Substitutions in a minibinder against the signal recognition particle 19 kDa protein

The starting design was a 94-residue minibinder that laid its third and fourth helices across a largely helical, basic face of the signal recognition particle 19 kDa protein from Pyrococcus abyssi. All structures and binding outcomes were computed, and none came from measurement.

Target sequence: MSKFVIWTSELDSRLSKKYGRVVPRNLAVERPSIEEIEEAAKSLGFKVLQVEREKLNPKLSGIDEDLRTYGRIIIESPYGKAKTLKIIAQKIRELRRRR

Starting binder sequence: SEALERELRELLGRPGFSQEFKRAAIALLRAISDRNVQEDLVDTVREVVEAAEDEGPAATDKDTEEILIVLLMGFAKDNGLNEQAATLEAIQNQ

In silico complex, binder last:
Amino acid sequence: MSKFVIWTSELDSRLSKKYGRVVPRNLAVERPSIEEIEEAAKSLGFKVLQVEREKLNPKLSGIDEDLRTYGRIIIESPYGKAKTLKIIAQKIRELRRRR
Amino acid sequence: SEALERELRELLGRPGFSQEFKRAAIALLRAISDRNVQEDLVDTVREVVEAAEDEGPAATDKDTEEILIVLLMGFAKDNGLNEQAATLEAIQNQ
């Protein structure tokens, strides 16, 4: 089991890797909310340890305001961070299709 | 449907995917009665496979299969398909 922080920016398709995107753009999600990340993580059986809605990833401190995205979540997963992010991103895409 | 099953078989044609996983994924698709749910399953697989193709060699078939197993096992559990979920869990633990 691994603990790590996930920032909304890390799976946001609007952002470049320079600004912190970790998930490949074609699997990432446009403007994912911290609530969507939490819902997806819980649905996948990952343990949510902490949710901090108002934190801003320092990598975004020079970015245009319309591209700013806030929030981070601390989770526990049996996988590495990059694999977990891909899984969460795809789960969010699936959940959005159901709406 | 036959078209969705054909597409799924094509998506799962990566040489590093295990035959056990391929069979489990097809069995899961066949167990689903709702066409919209079947389409969602195939969409999920397509999006993961296409992302892996675009990422290139860094996205190994073994890692891609593991991601799909997690997603499809969750998909099976969400739809009450516990036998199919158990099959996927067994493959994950090999």
């Amino acid at each position: 089991m691994s603990k790590f922080v996930i920032w909304t920016s890390e799976l946001d398709s609007r952002l470049s890797k320079k600004y912190g995107r970790v998930v490949p753009r074609n699997l990432a999600v446009e403007r994912p909310s911290i609530e969507e990340i939490e819902e997806a993580a819980k649905s996948l059986g990952f343990k949510v340890l902490q949710v901090e809605r108002e934190k801003l990833n320092p990598k975004l401190s020079g970015i245009d305001e319309d591209l700013r995205t806030y929030g981070r979540i601390i989770i526990e997963s049996p996988y590495g961070k990059a694999k977990t992010l891909k899984i969460i991103a795809q789960k969010i895409r699936e959940l959005r299709r159901r709406r | 449907s036959e078209a969705l099953e054909r597409e799924l078989r094509e998506l799962l044609g990566r040489p590093g995917f295990s035959q056990e996983f391929k069979r489990a994924a097809i069995a899961l698709l066949r167990a689903i009665s709702d066409r919209n749910v079947q389409e969602d399953l195939v969409d999920t697989v397509r999006e993961v496979v296409e992302a892996a193709e675009d990422e290139g060699p860094a996205a190994t078939d073994k890692d891609t299969e593991e991601i799909l197993i997690v997603l499809l096992m969750g998909f099976a559990k969400d739809n009450g398909l516990n036998e199919q979920a158990a099959t996927l869990e067994a493959i994950q633990n090999q």

Binder residues Ile67, Val70 and Leu71 formed a nonpolar patch around target Ile87. Around it, acidic binder side chains paired with target Lys83, Lys86, Lys91, Arg93, Arg97 and Arg98. Each subsequent design was built from and compared with the running best, initially this sequence.

The first design carried E47N. In helix 3, binder Glu47 had hydrogen-bonded to target Gln90 and formed salt bridges with Arg93 and Arg97. There was reason to expect that E47N made binding stronger, and it was carried forward. Asn47 only grazed target Asn26, Leu27, Gln90 and Arg93, while binder Ala51 and Glu55 gained contact with target Pro24. The shorter side chain may have let the helix settle differently, offsetting the lost salt bridges.

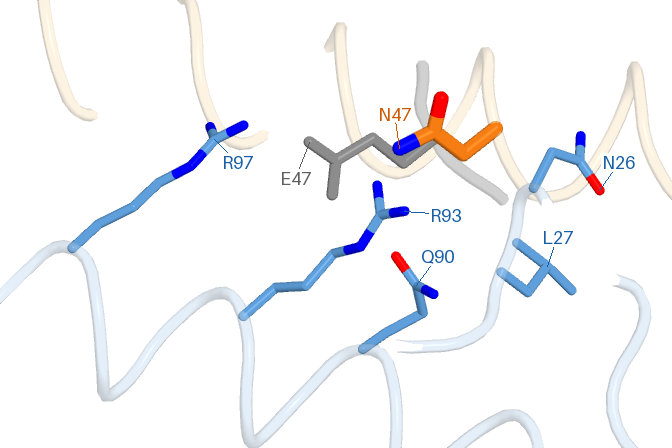
E47N near target Asn26, Leu27, Gln90, Arg93 and Arg97, with the old side chain gray, the new one orange and target residues blue. These views use one predicted model apiece and draw its polar contacts as dashes; the text follows the consensus of the predictions, so the two can differ.

The next design was N47W+E50F+V70Y. Binder Asn47 and Glu50 had made only glancing contacts, whereas Val70 had rested against target Tyr79 and Ile87. Our calculations indicated that the combination strongly disfavored complex formation, and it was dropped. No reliable bound arrangement emerged. The aromatic rings may have crowded the interface, although this design did not separate their effects.

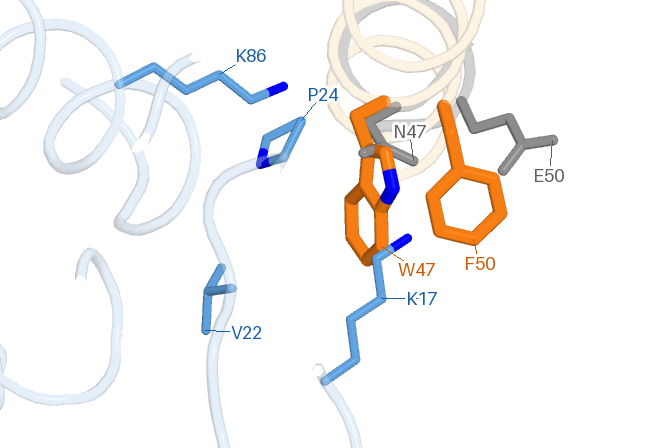
N47W and E50F, with the earlier binder superposed on the new pose, near target Lys17, Val22, Pro24 and Lys86.

A51Y+I67Y+L71Y replaced binder Ala51, which lay against target Pro24 and Leu27, along with Ile67 and Leu71, which shared target Ile87 and touched Lys83 and Gln90, respectively. This set worsened modelled binding greatly and was not kept. The binder could not be placed with confidence, possibly because bulky, hydroxyl-bearing rings fitted poorly where aliphatic side chains had sat.

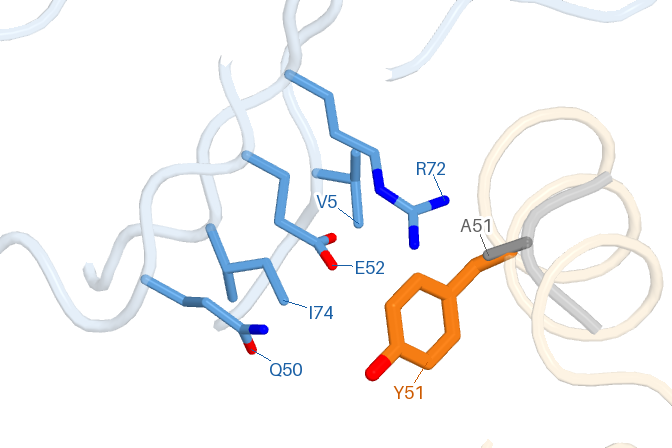
A51Y, with the earlier binder superposed on the new pose, near target Val5, Gln50, Glu52, Arg72 and Ile74.

N79E altered a residue in binder helix 4 that had no persistent target contact. Predicted binding went down, so Asn79 was retained. Glu79 only brushed target Arg98. Elsewhere, binder Asp43 gained a salt bridge to target Arg93, and binder Asp40 lost its packing against target Arg97. These contacts did not clearly explain the decline.

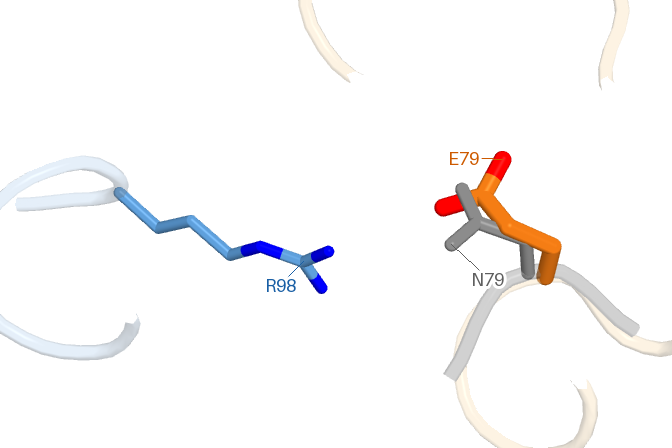
N79E beside target Arg98.

V70Y was then made alone, at the binder valine that touched target Tyr79 and Ile87. Computed affinity turned out far lower, and valine stayed. The bound geometry was uncertain, which suggested that the site had room for a compact side chain but not for tyrosine. This substitution could by itself have accounted for the result with N47W+E50F+V70Y.

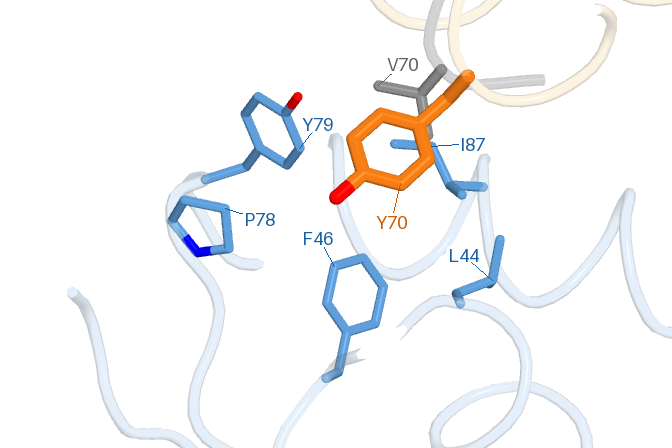
V70Y among target Leu44, Phe46, Pro78, Tyr79 and Ile87.

A51L+D63Q+D78W changed the binder alanine beside target Pro24 and Leu27, together with helix 4 aspartates that paired with target Lys83 and Lys91, respectively. There was reason to expect much weaker binding, and the running best stood. The calculation gave no dependable placement. Added bulk and lost charge pairing were both plausible causes.

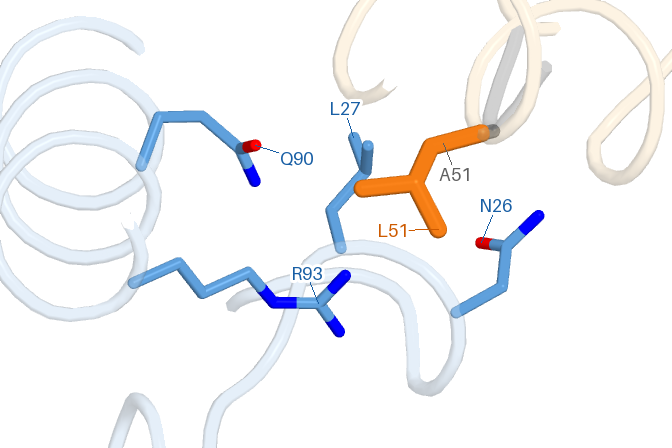
A51L, with the earlier binder superposed on the new pose, near target Asn26, Leu27, Gln90 and Arg93.

In E55Y+L71T+D78K, the replaced binder glutamate had contacted target Pro24 and Lys86, the leucine had touched Ile87 and Gln90, and the aspartate had paired with Lys91 close to Glu94. Our calculations indicated that these substitutions strongly disfavored the complex, and they were set aside. Without a trustworthy pose, the cause remained open. Threonine offered less nonpolar surface, tyrosine removed a negative charge, and lysine may have been repelled by target Lys91.

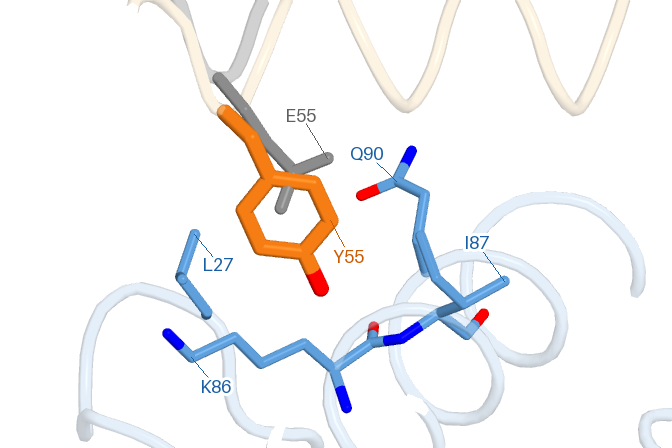
E55Y, with the earlier binder superposed on the new pose, near target Leu27, Lys86, Ile87 and Gln90.

A51N changed only the binder alanine that faced target Pro24 and Leu27. It worsened predicted binding greatly and was discarded. Asn51 lay against target Asn26 and Leu27, and both it and binder Glu55 lost their packing with Pro24, although hydrogen bonds appeared elsewhere. The position probably needed a small nonpolar side chain, a reading consistent with the combinations that placed tyrosine or leucine there.

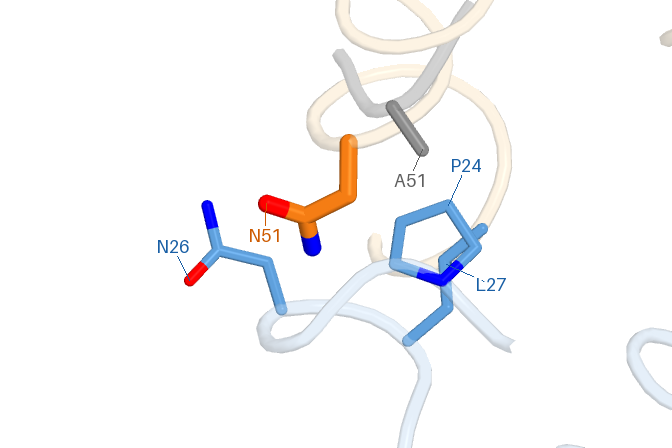
A51N beside target Pro24, Asn26 and Leu27.

D54E lengthened a binder helix 3 residue that had touched target Asn26 in the starting design but had no stable contact in the running best. Modelled binding went up, and the substitution was kept. Glu54 made only slight contact with Asn26, while binder Asn47 gained a hydrogen bond to target Gln90. The benefit may have been indirect, perhaps reflecting the greater helix propensity of glutamate.

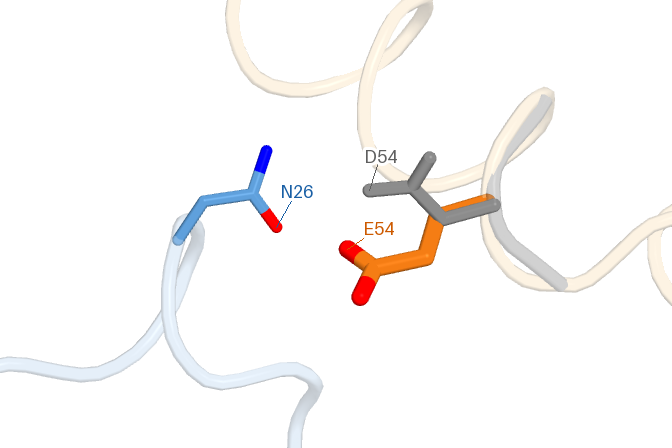
D54E beside target Asn26.

D78E made the same exchange in helix 4, where binder Asp78 formed salt bridges with target Lys91 and Arg98. Predicted affinity turned out lower, so aspartate remained. Glu78 preserved those bridges, but contacts shifted elsewhere. Binder Thr44 and Asn47 gained packing against target Gln90, whereas binder Asp43, Ala51 and Phe75 lost interactions with target Arg97, Pro24 and Glu94, respectively. Accommodating the longer acid may have displaced the binder.

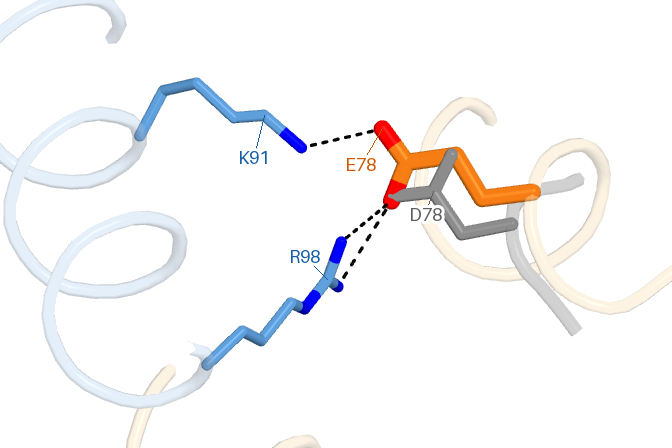
D78E with target Lys91 and Arg98.

D40I+G74H+K77R replaced binder Asp40, which paired with target Arg97, and two helix 4 residues that lacked consistent target contacts. There was reason to expect stronger binding, and all three were carried forward. Ile40 lay against target Glu94 and Arg97. His74 touched target Leu44 and hydrogen-bonded to the backbone of Ser43 and Leu44, while Arg77 found no regular partner. The added contacts at positions 40 and 74 offered a plausible explanation, but no substitution was tested alone.

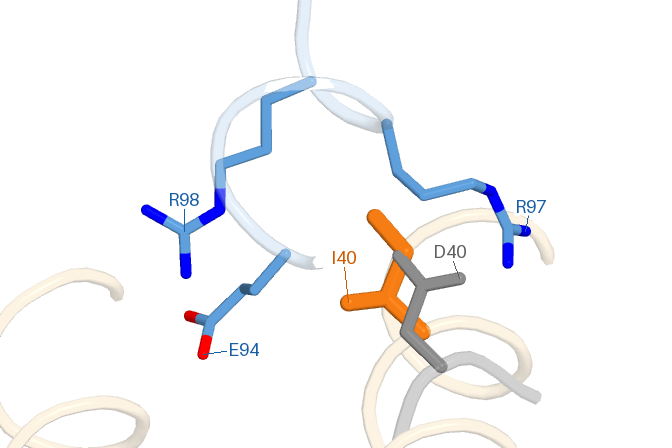
D40I near target Glu94, Arg97 and Arg98.

T44L exchanged a binder helix 3 threonine that rested against target Gln90 and hydrogen-bonded to it. Our calculations indicated that T44L disfavored complex formation, and it was not adopted. Leu44 scarcely reached target Glu94, binder Asn47 lost its hold on Gln90, and binder Ala51 no longer packed against target Pro24. A small polar residue apparently suited the surroundings of this glutamine better than leucine did.

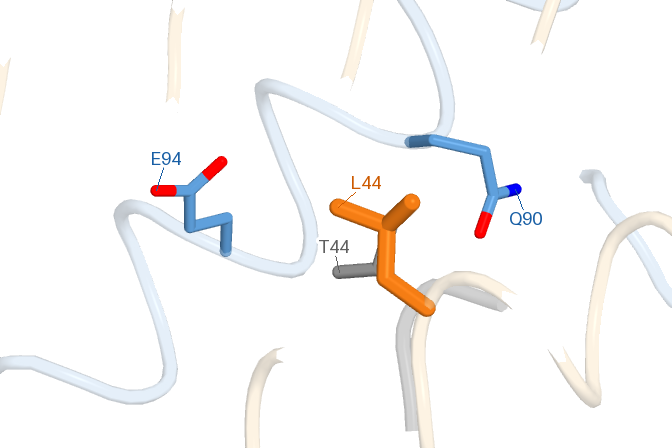
T44L near target Gln90 and Glu94.

F75M replaced a ring in binder helix 4 that lay against target Glu94. It improved computed binding, and this design became the running best. Met75 kept the Glu94 contact, although binder Thr44 and Asn47 lost some interactions with target Gln90. Flexible methionine may have fitted more easily beside the glutamate, but the contacts alone did not account for the gain.

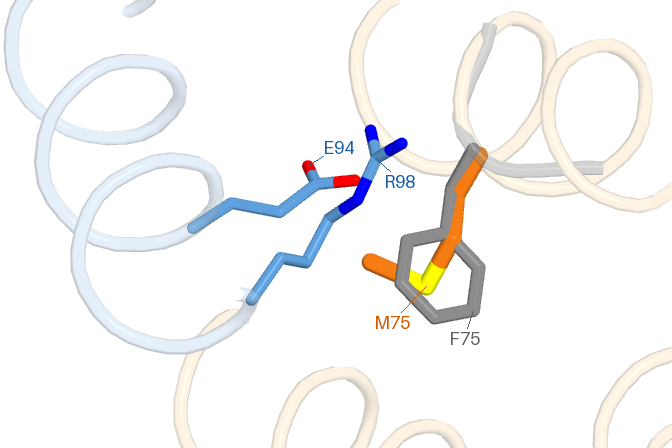
F75M near target Glu94 and Arg98.

I40W+D63Q+D78Q altered binder Ile40, which touched target Glu94 and Arg97, and neutralized the aspartates paired with target Lys83 and with Lys91 and Arg98. Predicted binding went down, and the set was rejected. Trp40 lay against target Arg98, Gln63 had no lasting contact, and Gln78 hydrogen-bonded to Lys91 and Arg98. Binder Ile67 also lost contact with target Ile87. The missing salt bridges probably contributed, though their effect could not be separated from that of the tryptophan.

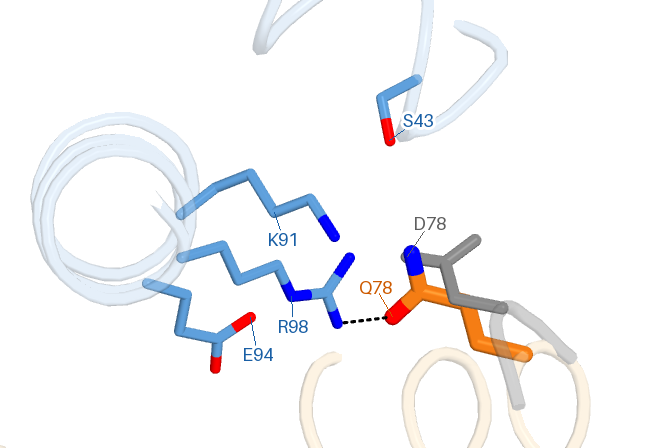
D78Q near target Ser43, Lys91, Glu94 and Arg98.

The best design overall carried D40I+E47N+D54E+G74H+F75M+K77R. It was predicted to bind far better than the starting design, and its interface was modelled with confidence.

Final binder sequence: SEALERELRELLGRPGFSQEFKRAAIALLRAISDRNVQEILVDTVRNVVEAAEEEGPAATDKDTEEILIVLLMHMARDNGLNEQAATLEAIQNQ

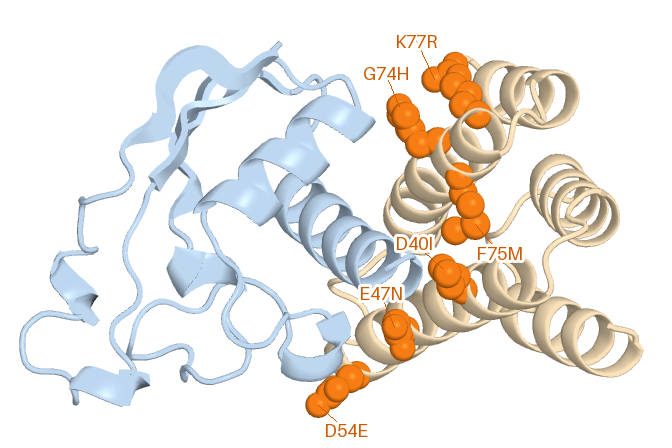
The whole final complex, with the target pale blue, the binder pale orange and side chains that differ from the start shown as orange spheres.

Overall, the predictions favored a binder with an aliphatic center, Ile67, Val70 and Leu71, over target Ile87, and a small Ala51 against target Leu27. Acidic binder residues surrounded it, pairing Asp43 with target Arg97, Glu55 with Lys86, Asp63 and Glu66 with Lys83, and Asp78 with Lys91 and Arg98. Small polar side chains were preferred at binder positions 44 and 47 near target Gln90, as were glutamate at 54 and methionine at 75. Ile40 and His74 extended the interface, but were supported only as a group with Arg77.

The predictions argued against tyrosine at binder position 70, asparagine and probably other larger residues at 51, leucine at 44, and lengthening Asp78. Every design that introduced tyrosine or tryptophan fared worse, though most carried other substitutions too. Although the target face was basic, negative charge was not favored everywhere, since asparagine was preferred to glutamate at both 47 and 79.